Client: The target is an RloB domain-containing protein from Polyangium spumosum: MVHKIRRMGLVQRTIGARSAQLYVVATEDTHAAAQYLHALQENNLVDRSRVRIIVLPTDEGRGAPTHLLERLTEYRSGLDRCLDEDEFWAVFDVDHHRSKELSDFAMRARQKGFDIAGSNPCFELWLLLHETEDTSAVVTHAEDARAATLCEKELRRVLGQYNKKGIDTSRISRETVATAVARSAAMDDGAPWPSQVGTHVHRLVKRLPPPAVHAPSSP

The starting minibinder is: MRELLEAILRELKRVASPEDQNYINFMLKALAESGGNPSARLIEETLRFIPRAIARIREREARRRRRR

Backbone model:
Amino acid sequence: MVHKIRRMGLVQRTIGARSAQLYVVATEDTHAAAQYLHALQENNLVDRSRVRIIVLPTDEGRGAPTHLLERLTEYRSGLDRCLDEDEFWAVFDVDHHRSKELSDFAMRARQKGFDIAGSNPCFELWLLLHETEDTSAVVTHAEDARAATLCEKELRRVLGQYNKKGIDTSRISRETVATAVARSAAMDDGAPWPSQVGTHVHRLVKRLPPPAVHAPSSP
Amino acid sequence: MRELLEAILRELKRVASPEDQNYINFMLKALAESGGNPSARLIEETLRFIPRAIARIREREARRRRRR
């Protein structure tokens, strides 16, 4: 039995095969942001024939924002073929970073052709906007040293339970995502990163093509 | 049109808050480093920022008038 036919099959799939546009997304950890991005694909909220989301979390969920750019650079360097339309994003929390650090990070991202999507104080604000337009509790604590912890507490209050290590992805649907995009866009300050309570994650999510309108509507 | 965006940003800088001035400086640097041909994404970012900065300037001006 000869396995030489395998090489012809590989050649055909490489040559002339449809190439999905890549959205390569670095996240600060394996928690909420990474799980959310996986859920967009798993819940059929992205047209997988046109795009593919690659999530690059850190091993320890920590580090300066520049580590996100290093992860994106390494991934891009390892691609056999990088298309002009491929996109490279860093998703990060604004909390715990100084303004100078964020400015340098944003400029370096631009110089490399990468995009950024920050959340102030943290990614849980983006999740909260799926459930409510009321951000008053988060705004009240905006200058608190524990702003991100208090934002997570507000999300937990609204959801009834919340664990960043295992988010409830059943609440991520076509309708709740569209709602979160609208709510986030309404508070978008236009800046490179959000200096006030707000999130830019909608800037990424709105670029992902949804599947056909006829999506499963039953739980 | 890098030059048009730069001209608009420079005029806004004259009246913007200190925080928006920092963002304007960031965008002016990004436009300068783009050479003669800024990317579509940089143009989109700049066009997203400008009307919102204008709105913030107008809101501050209106607040100052009411406090008199």

Consultant: The structures are computed rather than measured, so every effect on binding is a prediction.

Client: What does F26Q do in the binder's second helix?

Consultant: This mutant is predicted to bind far worse than the start. Phe26 rests against the target's Ala106, Met107, Pro192 and Trp193, and with glutamine no reliable placement emerges. A polar amide probably suits this hydrophobic patch poorly.

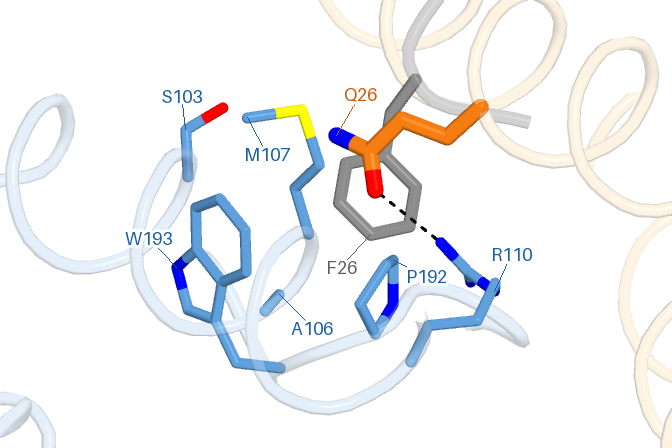
F26Q near target Ala106, Met107, Pro192 and Trp193, with old side chains gray, new ones orange and target residues blue. The close-ups each come from a single predicted structure, whose polar contacts are dashed; a bond that most other predictions lack is treated as absent in the text.

Client: How about Y23F, F26Y, F49W and R52L together?

Consultant: They rank far lower, with no dependable pose. Phe23 lacks the hydroxyl of Tyr23, which hydrogen-bonds to the target's Trp193 backbone, and Leu52 cannot reproduce Arg52's bond to the target's Asp188 backbone. Either loss could matter, but no replacement is isolated.

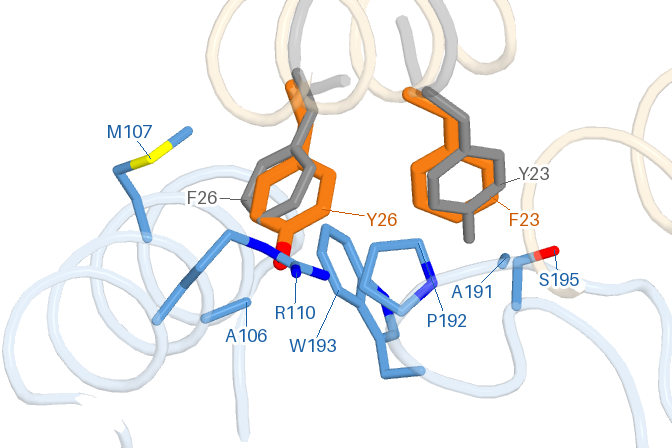
Y23F and F26Y near target Met107, Arg110, Pro192 and Trp193.

Client: And A30K, E44I, E45K and R56Q?

Consultant: The modelled interaction gets much weaker, and the binder's position is uncertain. Ala30 lies against target Arg110, and Glu45 forms a salt bridge with it, so lysines at both positions may be repelled.

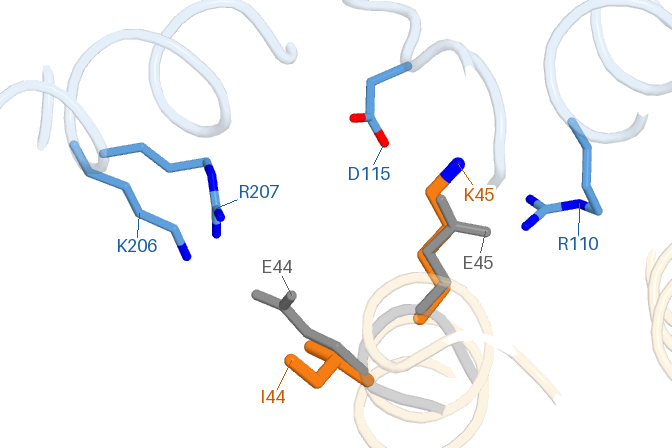
E45K and E44I overlaid on the earlier pose, near target Arg110, Asp115, Lys206 and Arg207.

Client: What about R41A, in the third helix?

Consultant: It is expected to be a far weaker binder. Arg41 forms salt bridges with the target's Glu87 and Asp115. With alanine, the binder docks differently, touching target Thr30, which suggests the charge pairing helps position it.

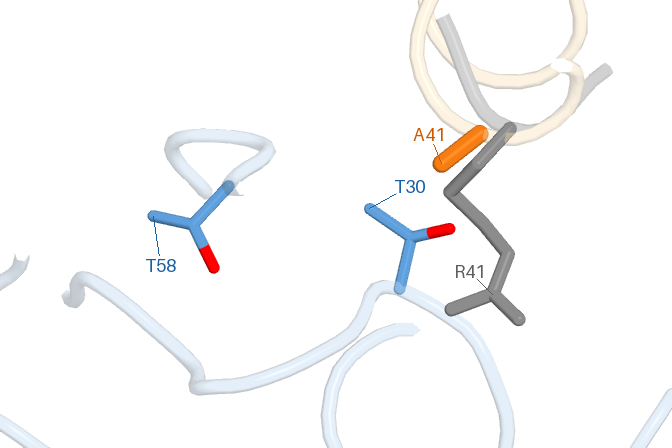
R41A near target Thr30 and Thr58, with the models overlaid.

Client: What happens with R52K?

Consultant: It ranks higher and becomes the current lead. Like arginine, Lys52 hydrogen-bonds to the target's Asp188 backbone and touches Asp189. Both carry a positive charge suited to this acidic loop, and those contacts don't explain the gain.

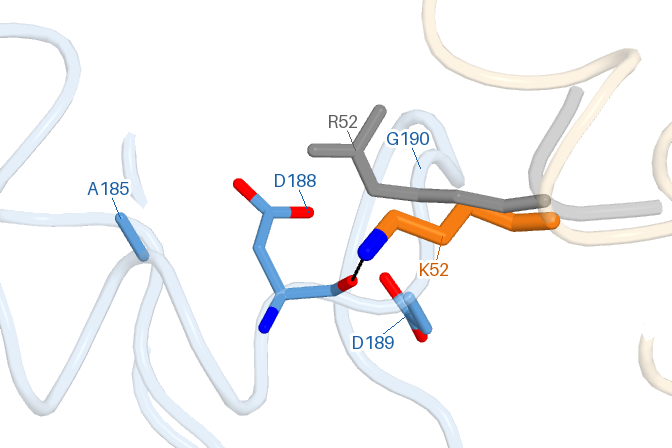
R52K near target Asp188, Asp189 and Gly190.

Client: Building on that, what about E19L, Y23M and E33L?

Consultant: This mutant is predicted to bind worse than the current lead. Glu19 gives up hydrogen bonds to target Ser195 and Gln196, Tyr23 to Trp193 and Ser195, and Glu33 to Gln111. Met23 keeps the packing and Leu33 reaches target Met107, but nonpolar contact apparently doesn't compensate.

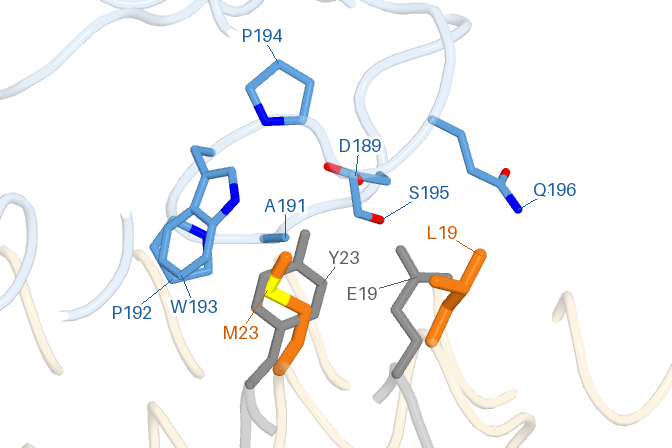
Y23M and E19L near target Pro192, Trp193, Ser195 and Gln196.

Client: How do Y23F, E45N and R56K fare?

Consultant: They rank much lower, and the binder shifts. Phe23 still covers the target's loop from Ala191 to Ser195, but without hydrogen bonds. Lys56 loses arginine's bond to the target's Asp189 backbone, while Asn45 touches target Gly190. Lost polar anchoring is a plausible cause.

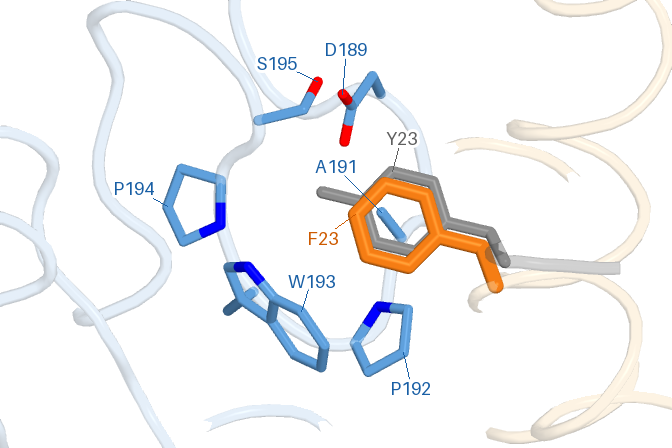
Y23F near target Ala191, Pro192, Trp193 and Ser195.

Client: And A30Y alone?

Consultant: The modelled interaction gets far weaker. Ala30 sits against target Met107, whereas tyrosine contacts Arg110 and bonds to its backbone. Meanwhile the binder's Phe26 loses target Trp193, and its Leu42 loses Arg110. The large ring may wedge the surfaces apart.

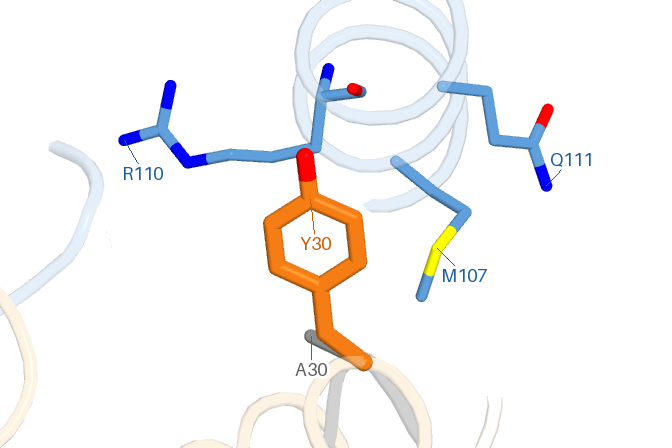
A30Y near target Met107, Arg110 and Gln111.

Client: What about E19I, A30L, F49M and R56L?

Consultant: Expect a much weaker binder, docked differently. Ile19 now lies on target Arg18, Leu22 and Arg52, Leu30 lies on target Pro57 and Arg71, and Met49 and Leu56 find no lasting partner. Losing the hydrogen bonds of Glu19 and Arg56 while enlarging Ala30 may undermine the original fit.

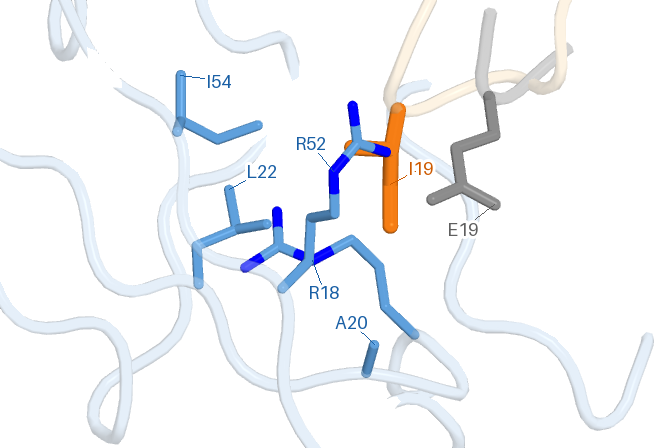
E19I near target Arg18, Leu22 and Arg52, with the models overlaid.

Client: And E19M, F26M and R41E?

Consultant: This mutant ranks far lower and has no trustworthy pose. It removes Glu19's hydrogen bonds and Phe26's ring, and puts a negative charge where Arg41 pairs with target Glu87 and Asp115. Any of these could contribute.

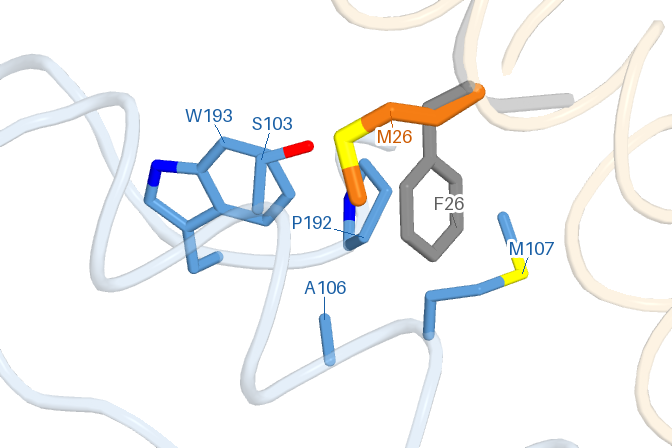
F26M overlaid on the earlier pose, near target Ala106, Met107, Pro192 and Trp193.

Client: What does K29V do?

Consultant: It is predicted to bind much worse, without a reliable placement. Lys29 leans on target Met107. Valine is shorter and less favorable in helices, though that contact hardly explains so large an effect.

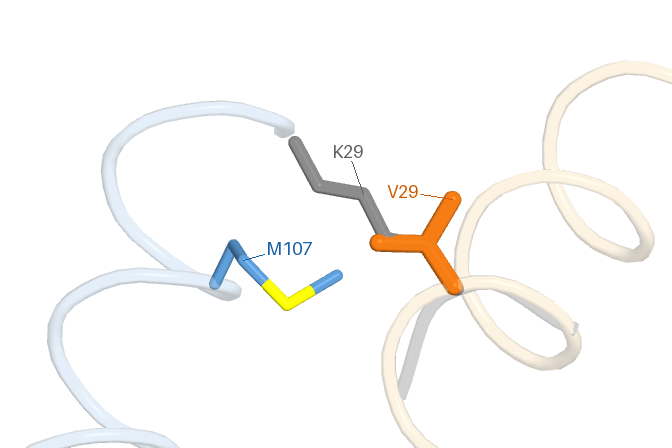
K29V overlaid on the earlier pose, beside target Met107.

Client: And M27W?

Consultant: It ranks about the same, so Met27 stays. Tryptophan touches target Pro192 just as methionine does, suggesting room for a ring. Elsewhere, some third-helix contacts drop away, including Arg41's salt bridge to target Glu87.

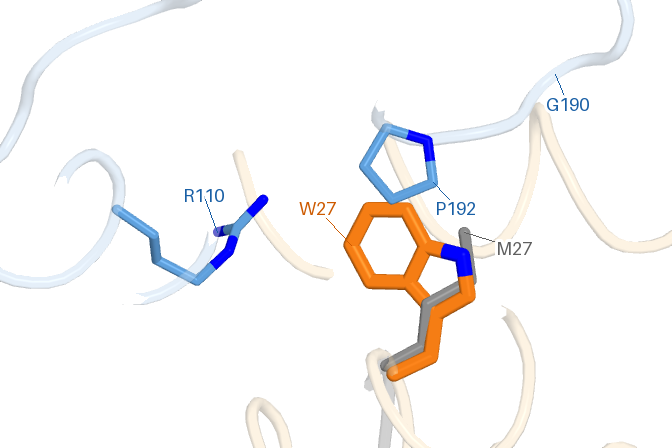
M27W near target Arg110, Gly190 and Pro192.

Client: How about N22V, Y23H, F26Y and M27Y?

Consultant: The modelled interaction gets stronger, making this the current lead. Val22 reaches target Trp193, where asparagine had no stable contact. Tyr26 keeps much of phenylalanine's packing and hydrogen-bonds to target Arg110, while Tyr27 stays on Pro192 and bonds to the Gly190 backbone. His23 retains loop packing without tyrosine's hydrogen bonds. The gains seem to outweigh the losses, though none can be credited alone. F26Y also appears in an earlier, much lower-ranking mutant, so context matters.

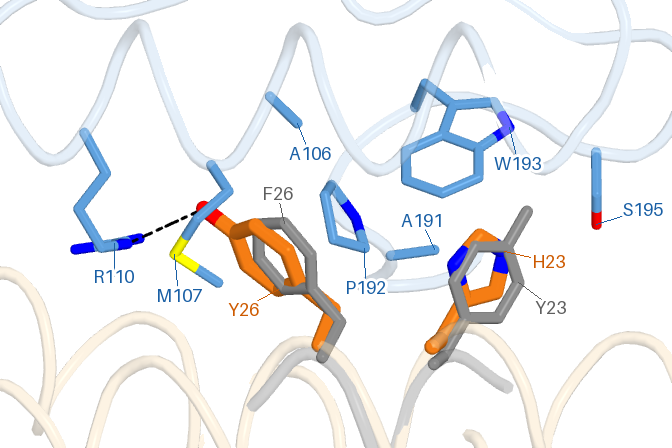
Y23H and F26Y near target Met107, Arg110, Pro192 and Trp193.

Client: From there, what do R41I, E45F and F49M do?

Consultant: They are predicted to bind far worse. The salt bridges from Arg41 to target Asp115 and from Glu45 to target Arg110 disappear. The binder slides, bringing Ile41 and Phe45 onto target Gly190, while Met49 loses touch. Those charge pairs probably help keep the helix aligned.

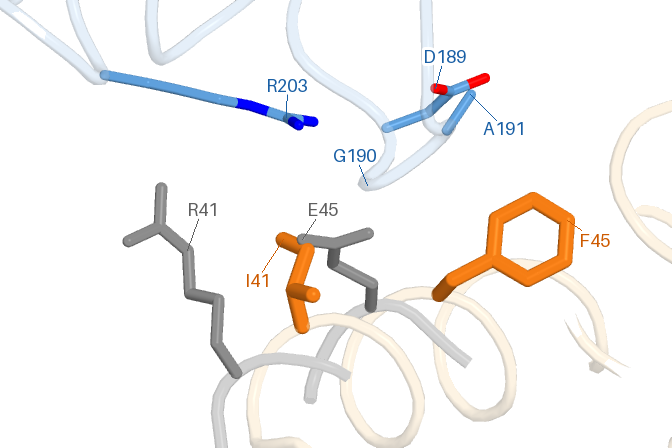
R41I and E45F near target Gly190, Ala191 and Arg203, with the models overlaid.

Client: And V15D, E19K and R48F?

Consultant: This mutant is expected to be a stronger binder and becomes the current lead. Glu19 only grazes the target, whereas Lys19 forms a salt bridge with its Glu143 and bonds to its Ser195 backbone. Phe48 lies against target Asp188 and Gly190, removing a positive charge near target Arg203 and Lys206. Better charge matching may explain the gain. Position 15 makes no steady contact either way. The binder's His23 also gains a bond to Ser195, while Tyr27 loses its bond to Gly190.

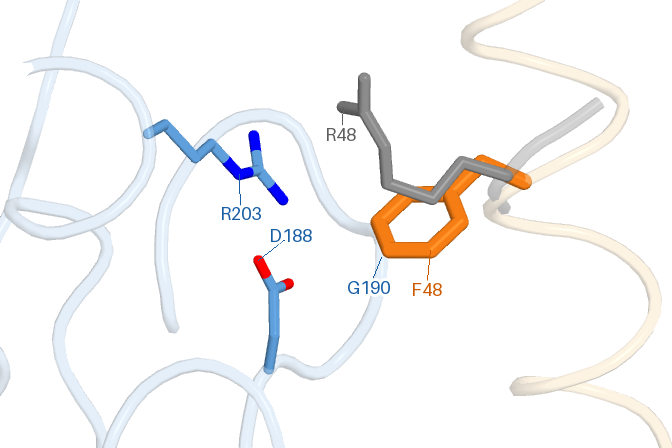
R48F near target Asp188, Gly190 and Arg203.

Client: What about A30M?

Consultant: It ranks lower, so Ala30 stays. Methionine keeps target Met107 and adds Arg110, but the binder's Lys52 and Arg56 lose packing against target Gly190 and Asp189, respectively. As with tyrosine, extra bulk here seems to disturb contacts elsewhere.

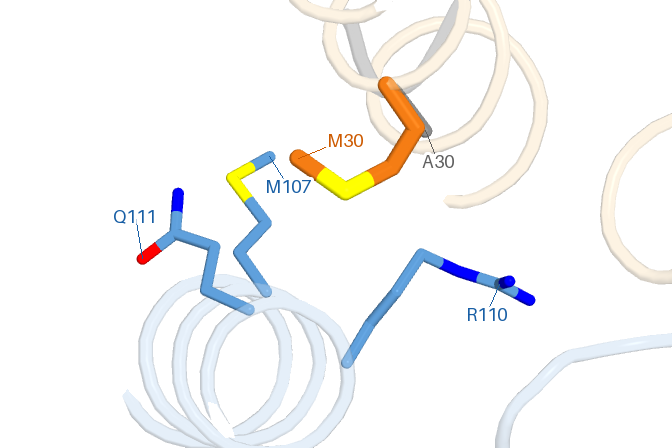
A30M near target Met107, Arg110 and Gln111.

Client: Which design is best overall?

Consultant: The one carrying V15D, E19K, N22V, Y23H, F26Y, M27Y, R48F and R52K. It is predicted to bind far better than the start, with a confidently modelled interface: MRELLEAILRELKRDASPKDQVHINYYLKALAESGGNPSARLIEETLFFIPKAIARIREREARRRRRR

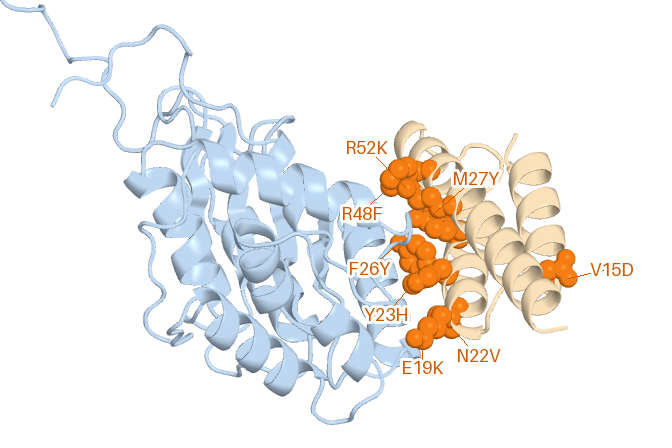
The final complex, with the target pale blue, the binder pale orange and side chains that differ from the start as orange spheres.

Client: So what does this target want from a binder?

Consultant: The predictions favor hydrophobic packing bordered by matched charges and hydrogen bonds. On the binder's second helix, that means an aromatic ring at 26 against target Ala106, Met107 and Pro192, and a hydrogen-bonding ring at 23 along the Trp193 loop. Val22 and Tyr27 extend the packing, with small Ala30 and long Lys29 beside target Met107. At the edges, Lys19 pairs with target Glu143 and Glu33 bonds to target Gln111.

On the third helix, they favor Arg41 facing target Asp115, Glu45 facing target Arg110, phenylalanines at 48 and 49 over target Gly190, and Lys52 and Arg56 bonding to the backbone of target Asp188 and Asp189.

Single replacements argue against glutamine at 26, valine at 29, bulk at 30 and alanine at 41. The other preferences mostly rest on grouped replacements and are less certain, but the predictions generally discourage trading several polar anchors for hydrophobic side chains.